Side-chain changes in a nanobody against a cupin domain-containing protein

The target is a cupin domain-containing protein from Pseudomonadota.

Target sequence: MQVVKLSYPAPPDRLETLISLTKSSNLRHELGTAFLQKGTRMPDDGKSTHSRHEVSVILEGKLSTTAGGITTILEAGDIVSIPAGEPQFSLVLEDTRLIYVFFDD

Starting nanobody, numbered sequentially along the chain: QVQLVESGGGLVRTGGSLRLSCAASGSVSKFAFVKWYRQAPGLQREWIATIFTNGFANYASSVEGRFTGSRENEETVYLYLNNLEPEDTAVYYCEVTLRYGSGQYWGQGTQVTVSS

The predicted pose of the binder on its target:
Amino acid sequence: MQVVKLSYPAPPDRLETLISLTKSSNLRHELGTAFLQKGTRMPDDGKSTHSRHEVSVILEGKLSTTAGGITTILEAGDIVSIPAGEPQFSLVLEDTRLIYVFFDD
Amino acid sequence: QVQLVESGGGLVRTGGSLRLSCAASGSVSKFAFVKWYRQAPGLQREWIATIFTNGFANYASSVEGRFTGSRENEETVYLYLNNLEPEDTAVYYCEVTLRYGSGQYWGQGTQVTVSS
């Protein structure tokens, strides 16, 4: 059993890895946290794509996320699932704290 | 003042690979995150990748799966360019945000040319 306390990166850092599990080159799993300041766009321009599936839990704040051609306002308590290879971008509307999980599917 | 140096550009054939580097010269300066941009002649500069402090990387859709960013250490970042196509021909720039200090710093760029 592993226990890790929730913590967030300090600006200008945006992401902090908390748990990293690798079973093989095709089974890479990572859980971390993000702190995104109001006014941040991720990525800064265009859209980004990840090779792993993303699941994120919004703990505090608000952001607008566009993925798969759908734009959604995400707030505290929301859970979002974004498939691997799906282009996405986000606009941070309020200082936002979230947990992210990236995993190979 | 911190000065960044991009290197590793050159002439390669279609399907070729290059490794670009972004390194600080002079005193020890810790990178918080590094962004890679490219600019082809007559076009707007295009964001292509961000490498974060924890080693996680975001990629523009146009390069995802072909380009890989990694941190060598707190002062050096690599961008691996694989399966290059003529459309990847551009000057490649790194922009660095330091962990301590202010502002962003840019390098002078490194030319990548991909021939048919």

All structures and binding outcomes here come from computation, and none has been measured.

The first step puts valine in place of the binder's Thr53 and leucine in place of Phe56, both in CDR2: predicted binding deteriorates sharply. Thr53 hydrogen-bonds to the target's Asp13, while Phe56 rests against the target's Leu15, His50 and Phe102. Valine lacks the hydroxyl and leucine lacks the ring, so either loss could matter. The starting design remains the parent sequence, the one on which each new change is made.

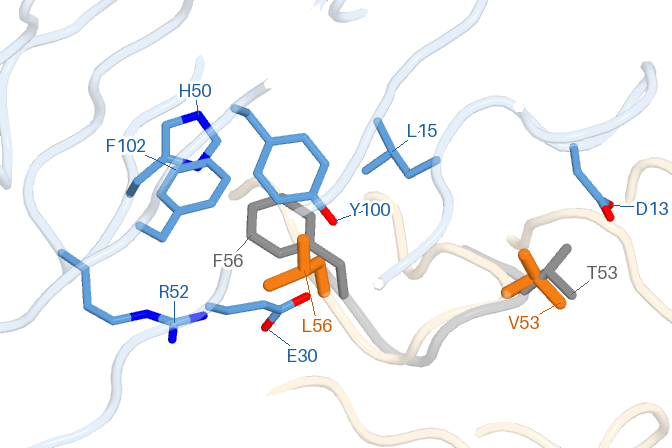
Changes at binder positions 53 and 56 near the target's Asp13, Leu15, His50 and Phe102, with old side chains gray, new ones orange and target residues blue. Throughout, dashed lines are the polar contacts of just the one model drawn; the text follows the consensus of the predictions, so the two can differ.

The predicted outcome of tyrosine in place of Phe33, in CDR1, is no real change in binding. Phenylalanine lies against the target's Pro12 and Arg14. Tyrosine keeps the proline contact and hydrogen-bonds to Arg14, which is no longer close to the binder's like-charged Lys35. These apparent benefits bring no net gain, and Phe33 stays.

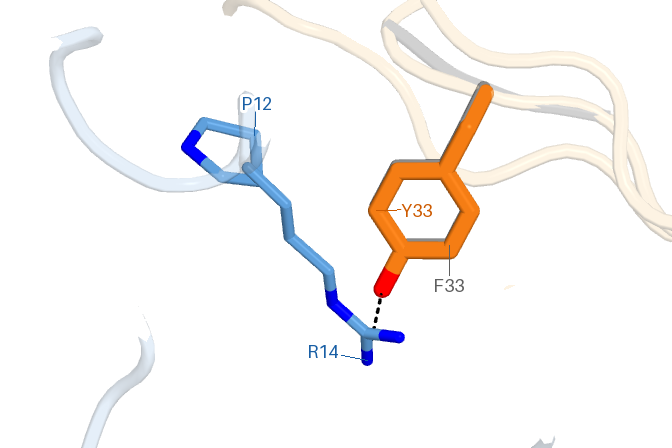
Tyrosine at binder position 33, with the target's Pro12 and Arg14.

If the binder takes on asparagine in place of Arg99, in CDR3, its engagement is expected to be severely impaired. Arg99 forms a salt bridge with the target's Asp13, and the shorter, neutral asparagine cannot. The parent probably depends on positive charge here, and it keeps its arginine.

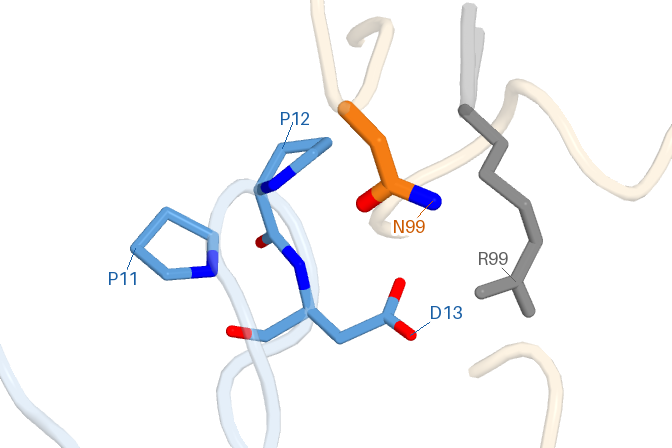
Asparagine at binder position 99, overlaid on the parent's pose near the target's Pro12 and Asp13.

Arginine in place of Tyr59, in CDR2, is expected to weaken the complex greatly. Tyr59 pairs with the target's Thr49 through a hydrogen bond between their backbones. Arginine could in principle do the same, so this contact does not explain the loss. The change is dropped.

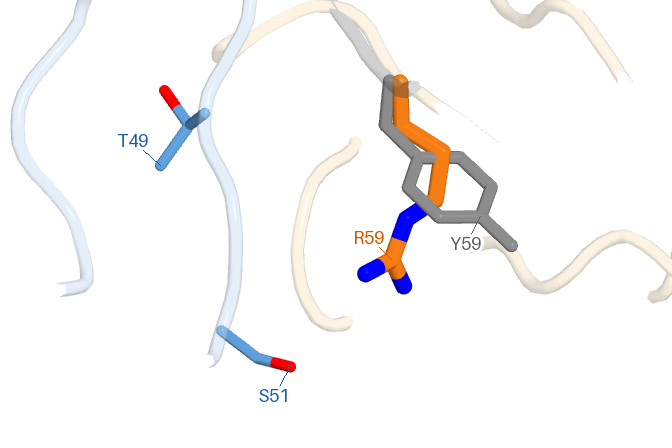
Arginine at binder position 59, overlaid on the parent's pose near the target's Thr49 and Ser51.

Against the parent sequence, a variant with tyrosine in place of Phe33 and proline in place of Phe52 ranks far lower for predicted binding. Tyr33 alone is neutral, which points to the proline. Phe52, in CDR2, lies against the target's Arg14, Leu15 and Met42. Proline removes that broad aromatic surface and may also distort the backbone. Neither change is kept.

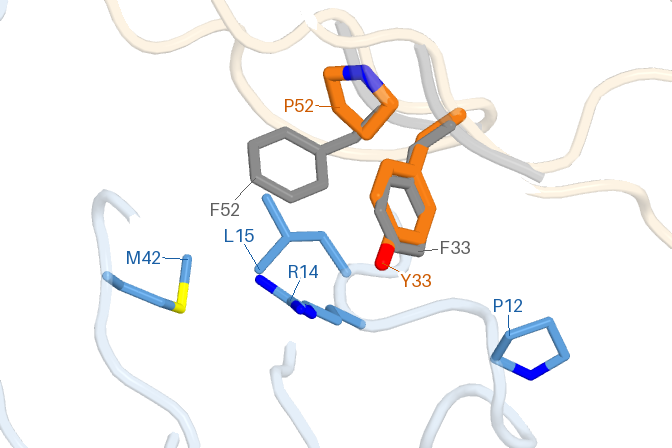
Tyrosine at binder position 33 and proline at 52, overlaid on the parent's pose near the target's Pro12, Arg14, Leu15 and Met42.

With asparagine in place of Thr53 and tryptophan in place of Asn54, predicted binding falls steeply. Asn54, in CDR2, touches the target's Leu15 and hydrogen-bonds to its Thr17 and Tyr100. Tryptophan may be too bulky there, or the change at 53 may disturb the bond to the target's Asp13. The step cannot separate these possibilities, and the parent stands.

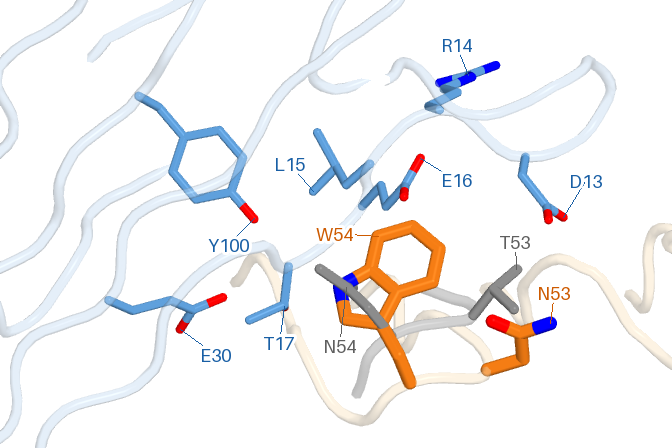
Asparagine at binder position 53 and tryptophan at 54, overlaid on the parent's pose near the target's Asp13, Leu15, Thr17 and Tyr100.

The computed result of isoleucine in place of Phe33, together with histidine in place of Tyr59, is essentially unchanged binding. Ile33 still touches the target's Arg14 but gives up Pro12, and His59 preserves the backbone bond to the target's Thr49. Position 33 apparently needs no ring, while 59 may prefer one, since histidine is tolerated and arginine is not. The pair is not carried forward.

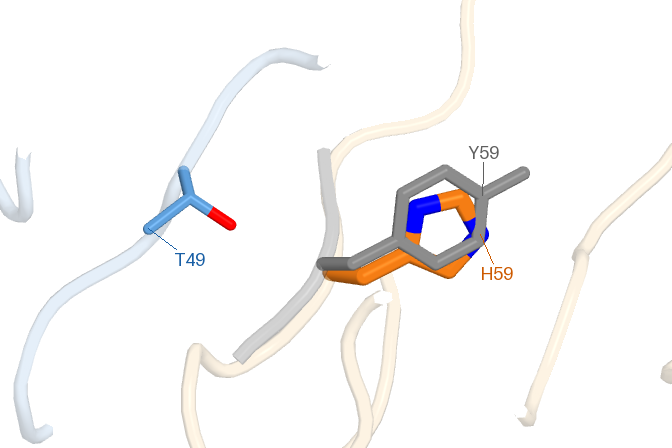
Histidine at binder position 59, with the target's Thr49.

If lysine goes in place of Ala32, in CDR1, engagement with the target is predicted to suffer badly. Alanine's methyl group sits against the target's Pro12. Although the acidic Asp13 is next along the target chain, a long lysine probably has too little room to exploit it. The change is discarded.

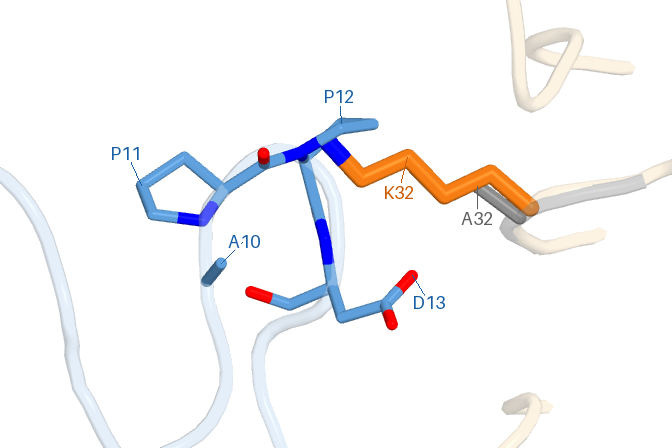
Lysine at binder position 32, overlaid on the parent's pose near the target's Pro12 and Asp13.

Tyrosine in place of Ala32 is expected to make the complex much weaker. Rings often stack well on proline, yet replacing the methyl beside the target's Pro12 with one leaves no reliable model of the complex. Lysine and tyrosine differ in chemistry but are both large, which suggests crowding. The parent is unchanged.

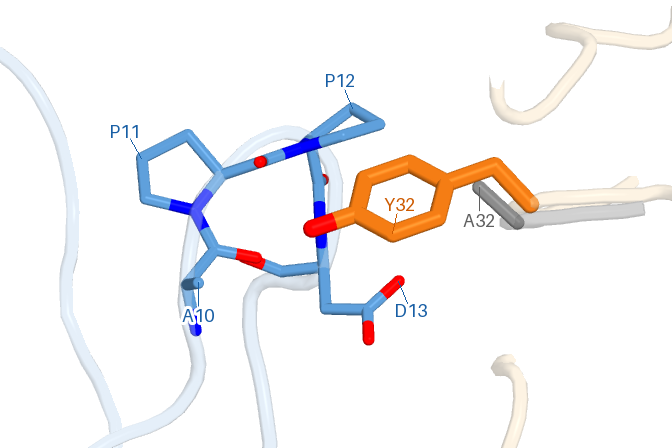
Tyrosine at binder position 32, overlaid on the parent's pose near the target's Pro12 and Asp13.

Compared with the parent sequence, the variant with serine in place of Ala32 ranks higher for predicted binding. It trades the Pro12 contact for hydrogen bonding to both the backbone and the side chain of the target's Asp13. The binder's Lys35 is also no longer close to the target's Arg14. Serine seems to supply a polar group while staying small enough to fit, and this variant becomes the parent.

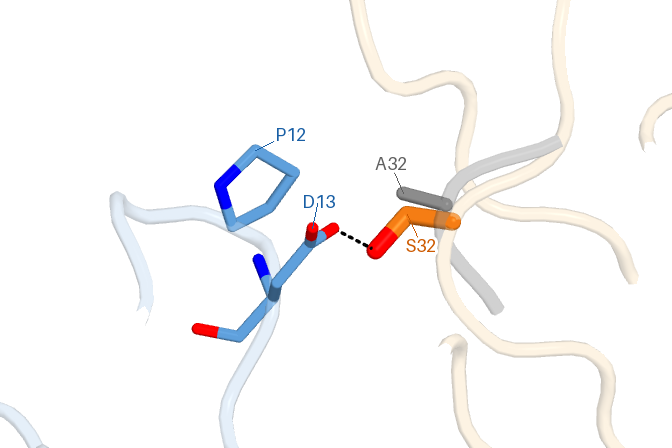
Serine at binder position 32, with the target's Pro12 and Asp13.

With tyrosine in place of Phe52 and arginine in place of Thr53, predicted binding improves over the parent sequence. Tyr52 retains the ring's contacts with the target's Arg14, Leu15 and Met42. Arg53 still lies against the target's Asp13 but forms a salt bridge where threonine made a hydrogen bond. The charge pair is a plausible source of the gain, though neither change is tested alone. Both are carried forward.

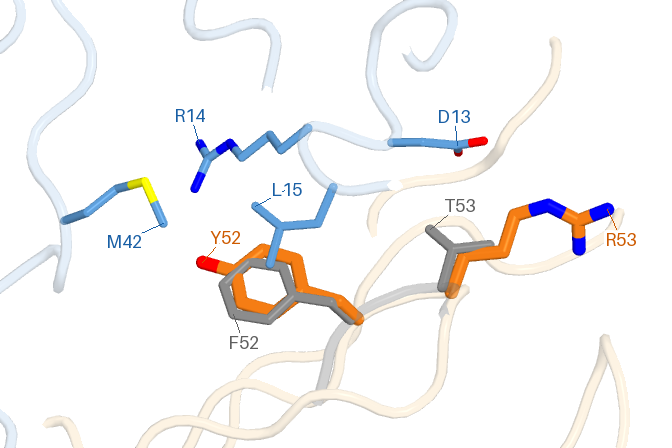
Tyrosine at binder position 52 and arginine at 53, with the target's Asp13, Arg14, Leu15 and Met42.

The predicted outcome of serine in place of Asn54 is a gain in binding. Serine touches the target's Glu16 and gives up asparagine's contacts with Leu15, Thr17 and Tyr100. Farther away, the binder's framework residues Ser61 and Glu64 gain hydrogen bonds to the target's Thr49 and the backbone of its Ser51, respectively, while the salt bridge from the binder's Arg99 to the target's Asp13 disappears. The smaller residue may let the nanobody settle differently, with Arg53 still supplying charge at Asp13. Ser54 joins the parent sequence.

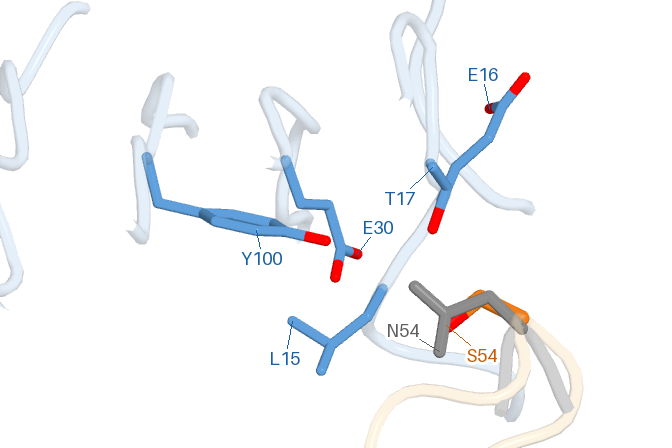
Serine at binder position 54, with the target's Leu15, Glu16, Thr17 and Tyr100.

Should the binder take serine in place of Lys35, in CDR1, its engagement is expected to be heavily impaired. Lys35 lies against the target's Asp44 and forms a salt bridge with it. Serine has neither the reach nor the charge, which probably accounts for the loss. Lysine stays.

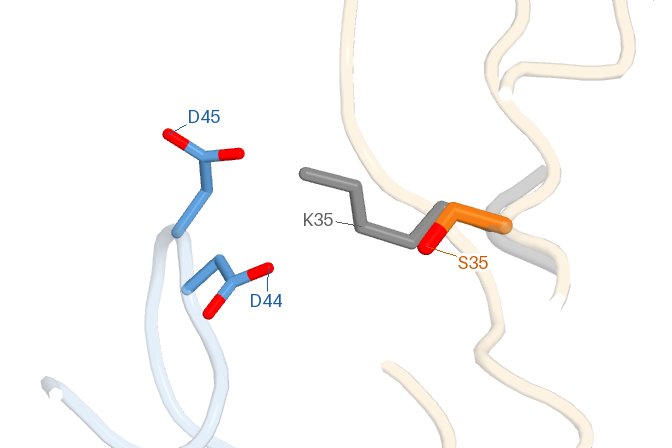
Serine at binder position 35, overlaid on the parent's pose near the target's Asp44 and Asp45.

Glutamine in place of Phe56 is predicted to weaken the complex severely. It substitutes a flexible polar group for the ring that meets the target's Leu15, His50 and Phe102. This largely nonpolar patch appears to want an aromatic partner, a reading consistent with the earlier leucine variant, although that one also altered position 53. Phe56 is retained.

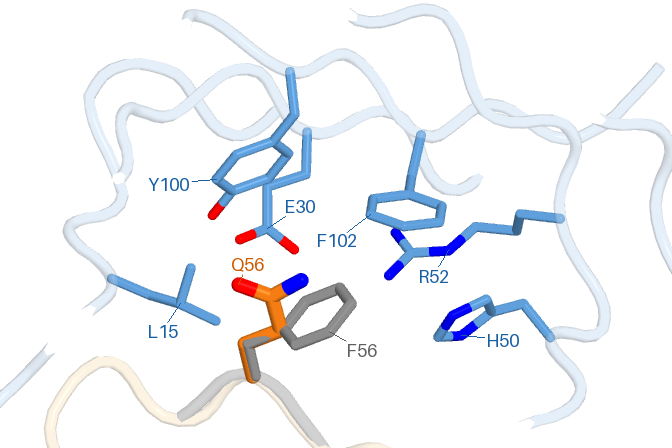
Glutamine at binder position 56, overlaid on the parent's pose near the target's Leu15, His50 and Phe102.

Set beside the parent sequence, the variant with aspartate in place of Arg53 ranks much lower for predicted binding. The salt bridge partner of the target's Asp13 becomes another negative charge, so attraction presumably turns to repulsion. Arginine is kept.

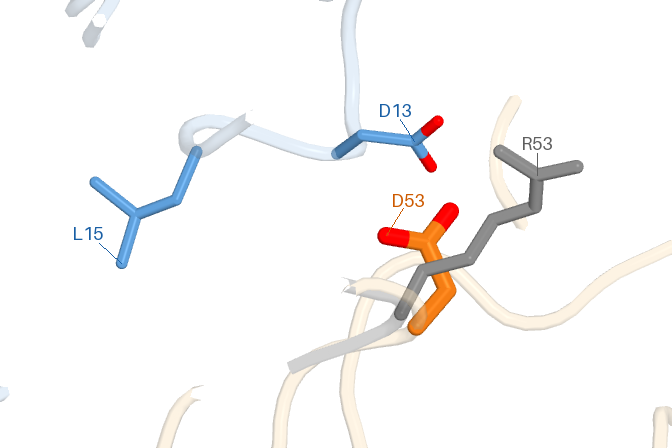
Aspartate at binder position 53, overlaid on the parent's pose near the target's Asp13 and Leu15.

With leucine in place of Ser54, predicted binding deteriorates greatly. Serine sits against the target's Glu16, where a larger, nonpolar group may fit poorly. A preference for small polar residues would also agree with the earlier asparagine and the tryptophan-containing pair. The change is set aside.

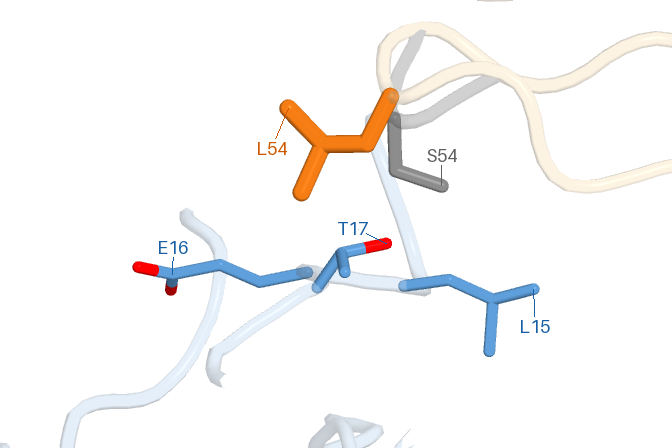
Leucine at binder position 54, overlaid on the parent's pose near the target's Leu15, Glu16 and Thr17.

The best design overall carries Ser32, Tyr52, Arg53 and Ser54. Its predicted binding is far better than that of the start, and its interface is modelled with moderate confidence.

Final sequence: QVQLVESGGGLVRTGGSLRLSCAASGSVSKFSFVKWYRQAPGLQREWIATIYRSGFANYASSVEGRFTGSRENEETVYLYLNNLEPEDTAVYYCEVTLRYGSGQYWGQGTQVTVSS

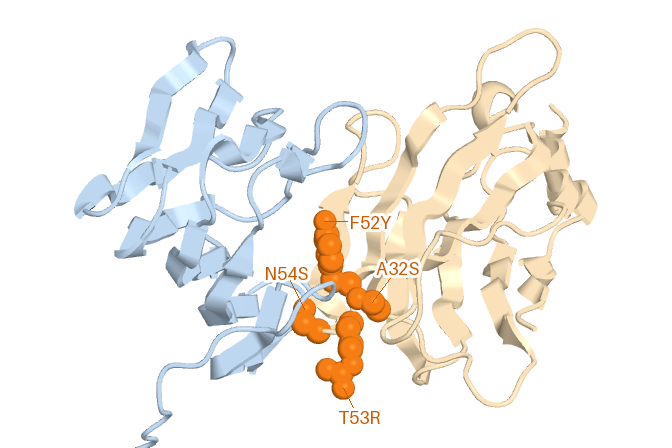
The final complex, with the target pale blue, the binder pale orange and side chains that differ from the start as orange spheres.

The predictions favor a binder that meets the target's Asp13 with a small hydrogen-bond donor at position 32 and a positive side chain, arginine at 53 in the final design. Arg99 matters in the starting design and is never replaced after its salt bridge disappears. The target's Asp44 calls for a long positive residue, Lys35. Aromatic rings are favored at binder positions 52 and 56, the first against the target's Arg14, Leu15 and Met42 and the second against its Leu15, His50 and Phe102. Position 54 does best with serine, 59 accepts tyrosine or histidine, and 33 tolerates phenylalanine, tyrosine or isoleucine.

The predictions disfavor bulk at binder positions 32 and 54, negative charge at 53, proline at 52, glutamine at 56, arginine at 59 and a short neutral residue at 35.